# Designing a minibinder against a Nocardiaceae DUF2505 protein

The target is a DUF2505 domain-containing protein from Nocardiaceae.

Target sequence: MPRPIAHSASVPASVDKVHAALVSEQYWKDRVADIGGPGAELVSITAINGTISVVISQSIPEDELPAAVTAFKKGPLVIERSESWGPFGGNRAEGKFGATVEGAPASISGTTLLEGDATSSTLSLSGTTEVKIPLFGSKIESMISEQVLALIDNEHEYTGNWIDKNL

Starting binder sequence: SPEEEIEKKAKKMFDKMVKKFMKPMRKYKEEIKNSPDYDKEMDYLEIVTILMLVMNGMNVNFIKKKMLKLAQ

This is the structural model for those sequences.
Amino acid sequence: MPRPIAHSASVPASVDKVHAALVSEQYWKDRVADIGGPGAELVSITAINGTISVVISQSIPEDELPAAVTAFKKGPLVIERSESWGPFGGNRAEGKFGATVEGAPASISGTTLLEGDATSSTLSLSGTTEVKIPLFGSKIESMISEQVLALIDNEHEYTGNWIDKNL
Amino acid sequence: SPEEEIEKKAKKMFDKMVKKFMKPMRKYKEEIKNSPDYDKEMDYLEIVTILMLVMNGMNVNFIKKKMLKLAQ
């Protein structure tokens, strides 16, 4: 039951600086360390000719799980995320994102867009979330989407802060 | 210490969000209890519960890190 997701946010930084951050290896290393959580790792990163492709793993430590949930434990849970950004031109760049959960029929994928001018930028995304579980109600799917959008908001806020400190 | 209070607040936020999504999950569990596919549907419920825990944890961790930085 795929659900569409869409998000748009402003970053108070020039569009070329936002792209420079997004294709920077140091930005991704810093982001994983600063907001990725204790189980986060940068799995791979490839920065070539003003583009980037990144794979990150994220998890929650077992000792942070409420006792009511440990009856459902299926071993360590890992979310694997990917993000890529193409070259900058015409005050614009395009990208892709995705996430999967190890051992689960759950995924998200889509495209991203960076556009803006010398003073501000807009980061947008469009895609789908899919959890292949029969008979799930729209409330559960909405709760999943809400958490995904909150993650995206937090990452965009981080990007602006990183640019202010490093560029 | 301010840092211990921020950790407690973050834990409280995490637990509150977990309680919110566990209600519809328990309802689903009750709806499937007599299903011939009960074991398979319970596996699905476990996977989604864990997925929600991971995402909720990442979101609360971001808020926690923000609060710790402001307390410096």

All structures and outcomes described here are computed predictions of the binding interface, not measurements.

## The binder's two helices

Asp15Ser/Tyr44Phe/Phe62Leu is a much poorer predicted binder than the starting design, and cannot be placed reliably on the target. In the starting binder, Tyr44 rests on target Ile133 and Pro134, Phe62 lies against target Ile35, Asn154 and Glu157, and Asp15 has no lasting contact. Removing a hydroxyl or an aromatic ring could disturb this packing, but the three mutations cannot be separated.

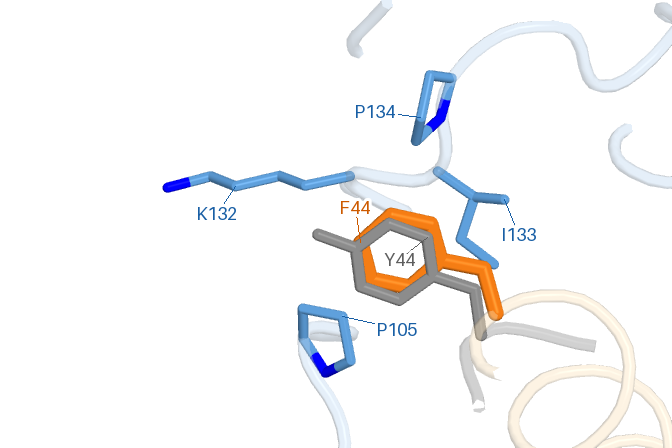
Tyr44Phe beside target Lys132, Ile133 and Pro134, with the old side chain gray, the new one orange and target residues blue. These views use one predicted model apiece and draw its polar contacts as dashes; the description keeps to bonds found in a majority of the models.

Leu53Gln/Met55Glu also gives a far poorer predicted binder, with no dependable model of the complex. The binder's Leu53 covers target Pro66 and Val69, while Met55 sits among target Ile144, Gln147, Val148 and Leu151. Both sites are largely nonpolar, so burying an amide and a carboxylate probably costs hydration with little in return.

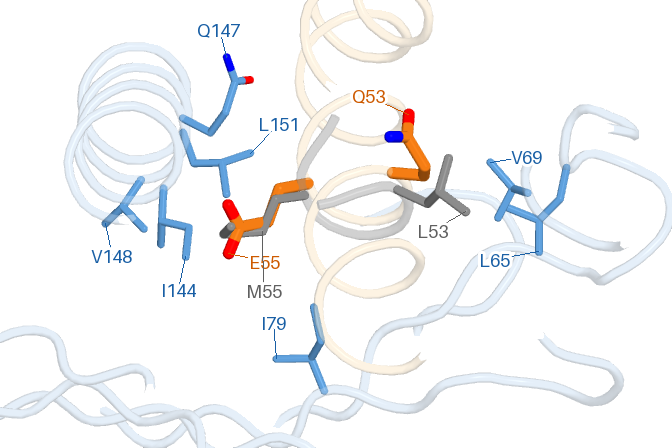
Met55Glu and Leu53Gln with target Val69, Ile144, Val148 and Leu151.

Met52Asp/Met55Lys is likewise a much poorer predicted binder whose position is uncertain. Binder Met52 lies on target Met143, Ile144 and Gln147, along the same helix that Met55 touches. Replacing both flexible, hydrophobic side chains with charged ones likely spoils the fit to this helix.

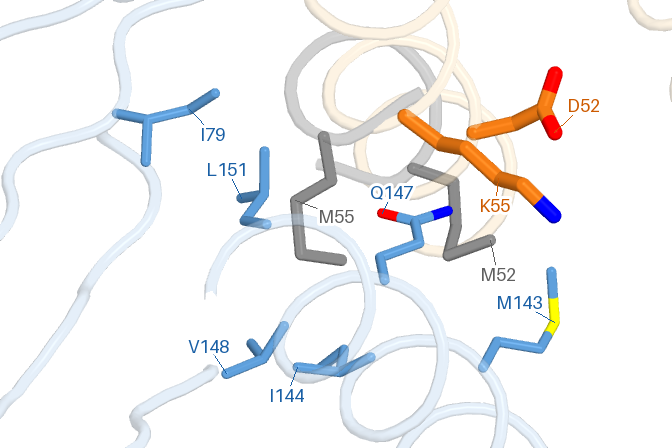
Met52Asp and Met55Lys with target Met143, Ile144, Gln147 and Val148.

With Phe14Tyr/Phe21Gly, the candidate is a far poorer predicted binder and finds no convincing orientation. These phenylalanines in the binder's first helix contact target Pro66 and Met143, respectively. Glycine removes a whole side chain and tends to destabilize helices, making it the likelier cause, although the added hydroxyl at 14 may contribute.

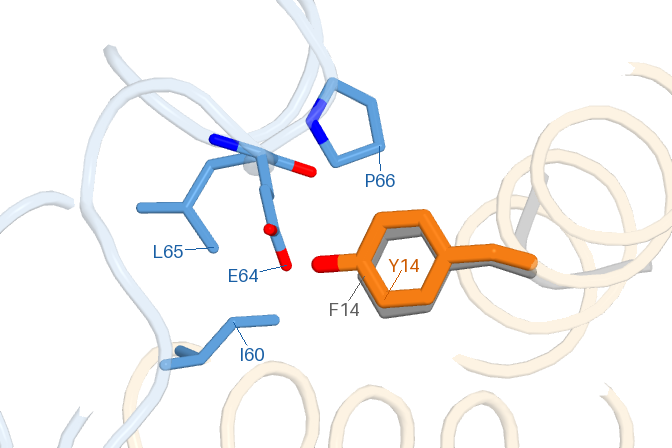
Phe14Tyr, laid onto the earlier design's pose, near target Ile60, Leu65 and Pro66.

Met55His/Asn56His makes a much poorer predicted binder, again without a trustworthy bound structure. Binder Asn56 only grazes target Gln147, so more packing is at stake at position 55. A rigid, polar imidazole probably fits less well than methionine beside target Ile144 and Val148.

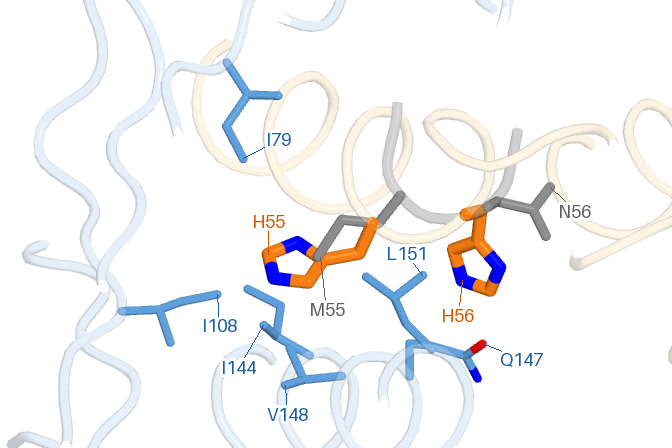
Met55His and Asn56His with target Ile144, Gln147, Val148 and Leu151.

Met25Gln/Ile50Val is a far poorer predicted binder that cannot be positioned with confidence. Originally, binder Met25 contacts target Phe136 and Ile140, and Ile50 contacts target Lys73, Lys74 and Leu77. The candidate makes the first site more polar and shortens the side chain at the second, but their separate effects are unknown. The starting design remains the current lead.

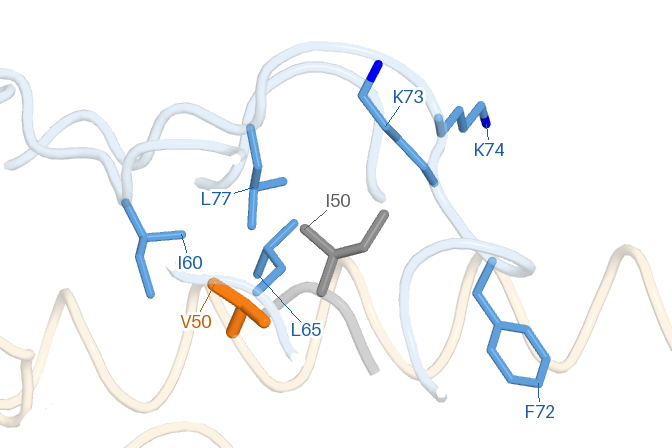
Ile50Val, laid onto the earlier design's pose, beside target Lys73, Lys74 and Leu77.

## The target's loops and central helix

Tyr28Phe/Ile47Arg is a better predicted binder and becomes the current lead. At binder position 28, phenylalanine gives up the hydrogen bond to the backbone of target Pro134, keeps target Leu135 and Phe136, and adds Ile140. Where binder Ile47 touched target Ala104, arginine also reaches Lys74 and Gly103, hydrogen bonding to the Gly103 backbone. Together these additions seem to outweigh the lost bond and the positive charge placed near target Lys74.

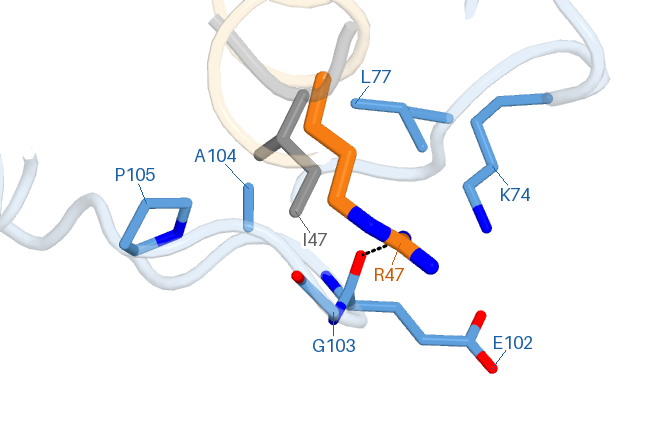
Ile47Arg among target Lys74, Gly103 and Ala104.

Glu46Lys/Lys66Arg yields a poorer predicted binder than the current lead. Binder position 46 still touches target Phe72, and Arg66 preserves the salt bridge to target Glu157 while adding a hydrogen bond to Asn154. However, binder Arg47 loses its packing against target Gly103. Another positive charge near target Lys73 and Lys74 may be unfavorable, though the contacts do not establish this.

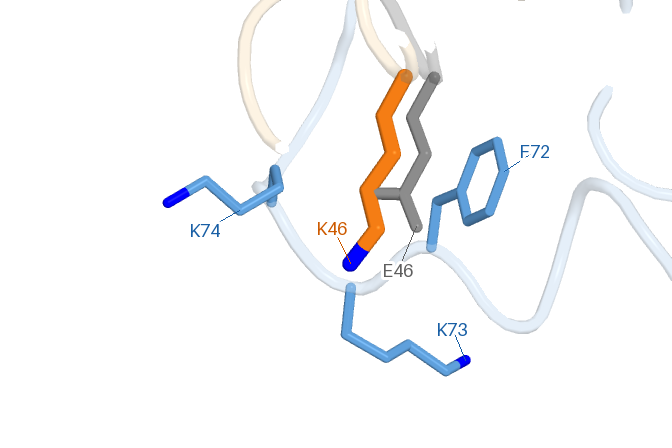
Glu46Lys next to target Phe72, Lys73 and Lys74.

Met25Leu/Met52Lys is a much poorer predicted binder, with no reliable placement. In the current lead, binder Met25 rests on target Ile140, and Met52 on target Met143, Ile144 and Gln147. Leucine keeps position 25 hydrophobic, so suspicion falls mainly on the charge at 52, echoing the earlier aspartate. A shape mismatch at 25 is also possible.

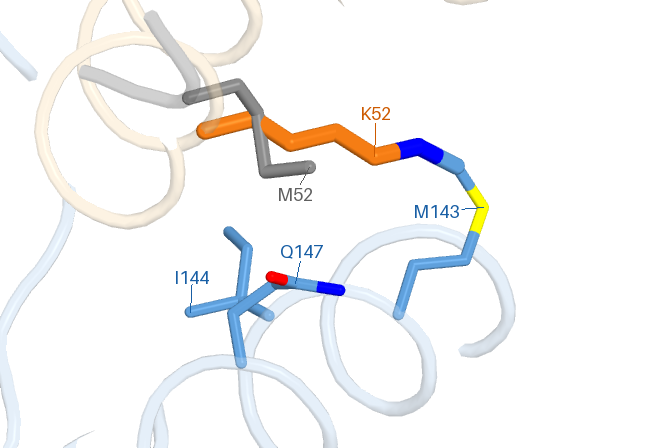
Met52Lys with target Met143, Ile144 and Gln147.

Glu41Asp/Lys66Ala gives a poorer predicted binder. Binder Asp41 touches target Leu135, where glutamate had no persistent partner, but Ala66 cannot form the salt bridge to target Glu157. Binder Phe28 and Val48 also lose contact with target Leu135 and Phe136, respectively. Either the missing ion pair or this looser loop packing could account for the decline.

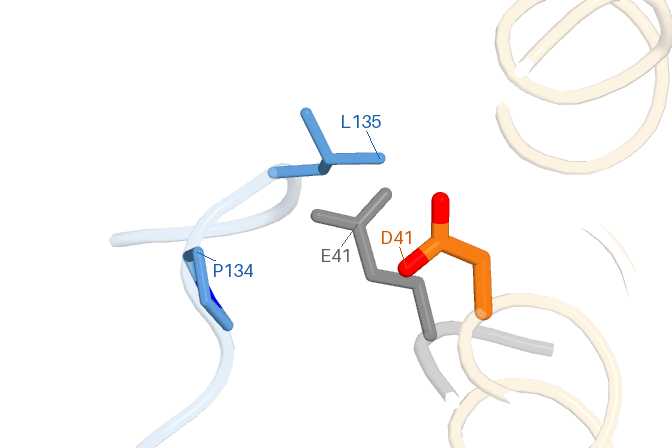
Glu41Asp near target Pro134 and Leu135.

Met55Leu/Lys65Arg is a better predicted binder and takes over as the current lead. Binder Leu55 keeps target Gln147 and Val148 while letting go of Ile144; unlike glutamate, lysine and histidine, it leaves the site nonpolar. Binder Lys65 only skimmed target Ala33 and Asp34, whereas arginine forms a salt bridge with Asp34 and lies against Tyr158. That new attachment is a plausible source of the gain, though neither mutation is tested alone. Binder Tyr44 also gains a hydrogen bond to the backbone of target Lys132.

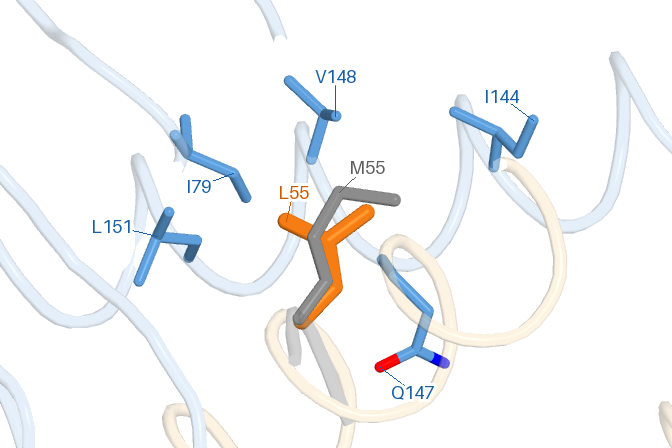
Met55Leu with target Ile144, Gln147, Val148 and Leu151.

## The target's strands and the interface edges

Glu31His/Glu46Tyr/Phe62Leu is a far poorer predicted binder than the current lead. Binder positions 31 and 46 retain their contacts with target Phe136 and Phe72, while Leu62 keeps target Ile35 and Asn154 and trades Glu157 for Leu151. Elsewhere, binder Met25 and Leu51 lose target Ile140 and Ile79, though other contacts form. These shifts do not readily explain so large a drop. Phe62Leu has now appeared in two much poorer candidates, but never alone.

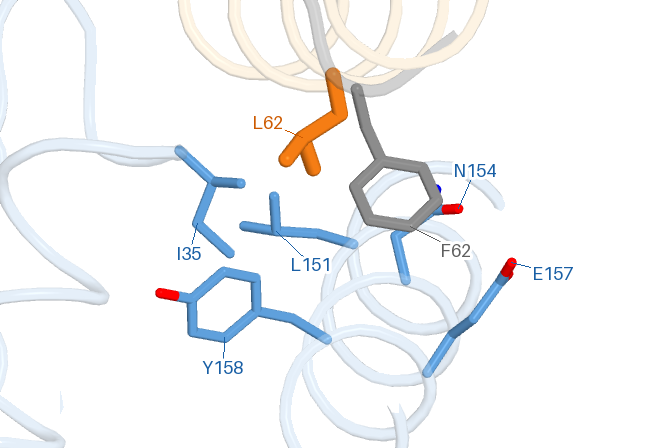
Phe62Leu with target Ile35, Leu151, Asn154 and Glu157.

Tyr44Asp/Val54Gln is about as good a predicted binder as the current lead, which stays in place. Binder Asp44 keeps only target Ile133, losing tyrosine's wider packing and its hydrogen bonds to the backbone of target Lys132 and Ile133. Binder Gln54 leaves target Ser59 and Ile79, retains Ile60, and reaches Pro76 and Leu77, hydrogen bonding to the Leu77 backbone. A polar group may be tolerated here because it finds a partner. The result also suggests that the tyrosine hydroxyl at 44 is dispensable.

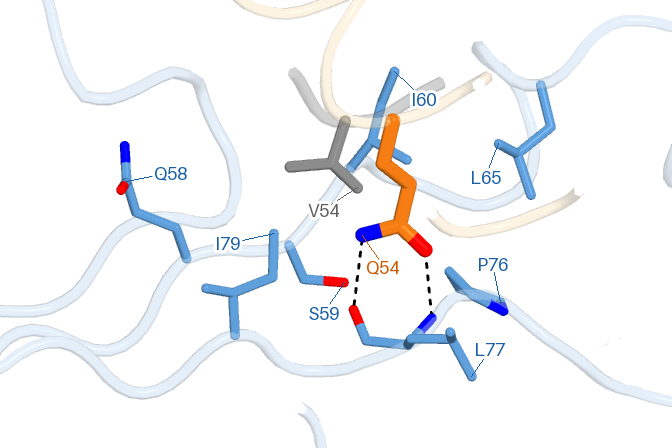
Val54Gln among target Ser59, Ile60, Pro76, Leu77 and Ile79.

Glu31Gln/Asp43Ser/Met58Val proves a better predicted binder and becomes the current lead. Binder Gln31 gives up target Phe136 and only brushes Leu135, and Ser43 loses the salt bridge to target Lys74. Binder Val58 keeps target Leu151 and exchanges Gln58 for Gly36. Meanwhile, binder Met22 gains target Val69 and Phe72, and binder Met42 also meets Phe72. This added hydrophobic packing may compensate for the lost polar contacts, which include the bonds from binder Tyr44, but no single mutation can be credited.

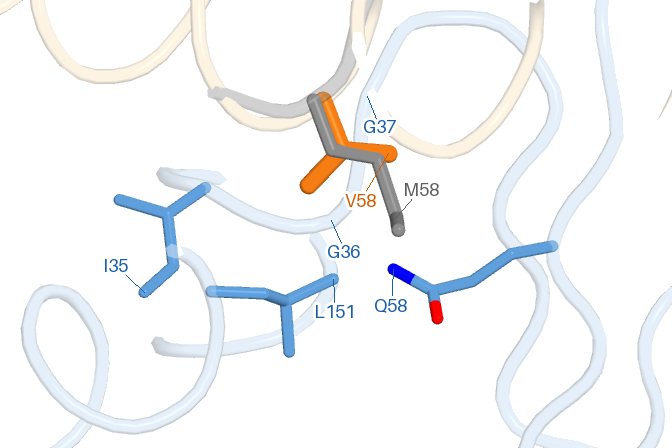
Met58Val with target Gly36, Gln58 and Leu151.

Glu46Asp/Ile50Ser/Met52Val is a comparable predicted binder and is not carried forward. Binder Asp46 leaves target Phe72 but forms a salt bridge with Lys73 and hydrogen bonds to the backbone of Lys74 and Gly75. Binder Ser50 replaces packing on target Leu77 with a Val101 contact and hydrogen bonds to Lys73 and the Pro76 backbone. Binder Val52 stays on target Ile144 but loses Met143. The new polar network appears to roughly balance the lost packing.

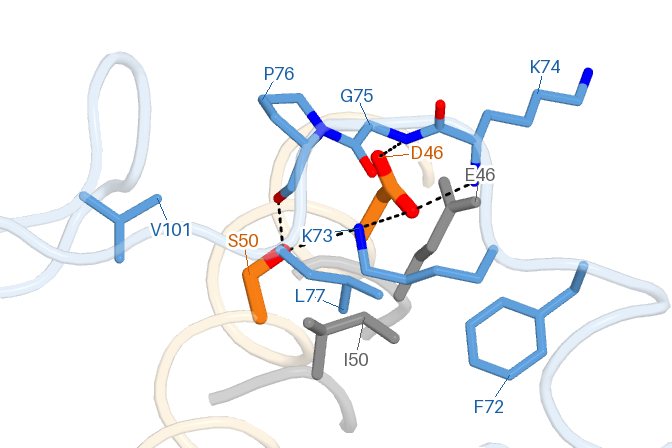
Glu46Asp and Ile50Ser along target Phe72, Lys73, Lys74, Gly75, Pro76 and Leu77.

Lys29Arg/Ile50Leu/Phe62Thr is neither a better nor a poorer predicted binder to any clear degree, so the current lead stands. Binder position 29 loses a marginal contact with target Phe72, and Leu50 touches target Leu77 just as isoleucine does. Binder Thr62 retains target Ile35 and Asn154 but not Glu157, and binder Arg65 loses target Tyr158. An aromatic ring at 62 therefore seems unnecessary, and ring loss alone is unlikely to explain the Phe62Leu candidates.

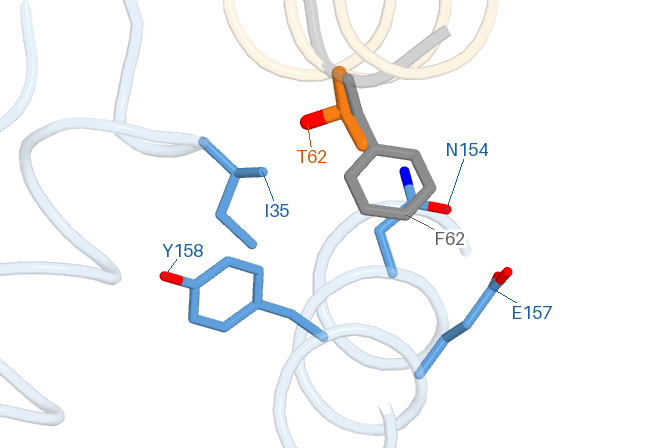
Phe62Thr with target Ile35, Asn154, Glu157 and Tyr158.

## The resulting interface

The best design carries Tyr28Phe/Glu31Gln/Asp43Ser/Ile47Arg/Met55Leu/Met58Val/Lys65Arg. It is a far better predicted binder than the starting design, and its interface is modelled with confidence.

Final binder sequence: SPEEEIEKKAKKMFDKMVKKFMKPMRKFKEQIKNSPDYDKEMSYLERVTILMLVLNGVNVNFIKRKMLKLAQ

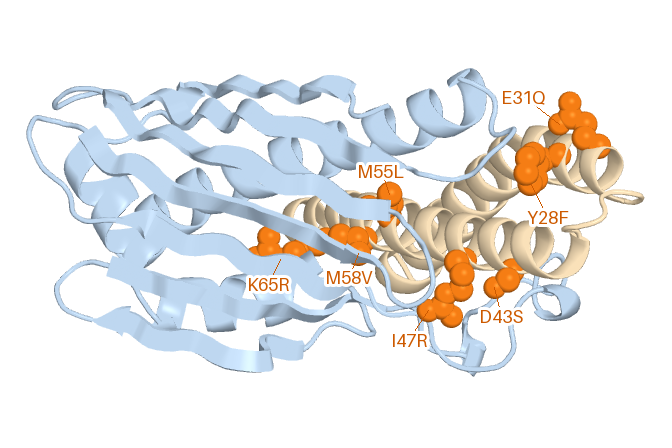
The whole final complex, with the target pale blue, the binder pale orange and side chains that differ from the start as orange spheres.

The predictions favor a hydrophobic center, with binder Leu51, Met52 and Leu55 covering target Ile79, Val101, Met143, Ile144 and Val148. Around it, binder Phe21, Met25 and Phe28 meet target Met143, Ile140 and the Leu135–Phe136 loop, while Phe14, Met22 and Leu53 cover target Pro66, Val69 and Phe72. Binder Asn59, never mutated, hydrogen bonds to target Gln147 and Asn154.

At the edges, they favor long basic side chains: binder Arg47 by target Gly103 and Ala104, Arg65 paired with target Asp34, and Lys66 with target Glu157. Near target Lys73, an acidic residue at binder position 46 fares better than lysine or tyrosine. Small valine suits position 58. Positions 44, 50, 54 and 62 can accept certain polar side chains, with 50 and 54 finding hydrogen-bond partners in the target backbone.

The predictions argue against charge at binder positions 52 and 55, histidine at 55, glycine at 21 and leucine at 62, and they advise caution in replacing Met25 or Leu53. Because every candidate combines mutations, each single-position preference remains an inference.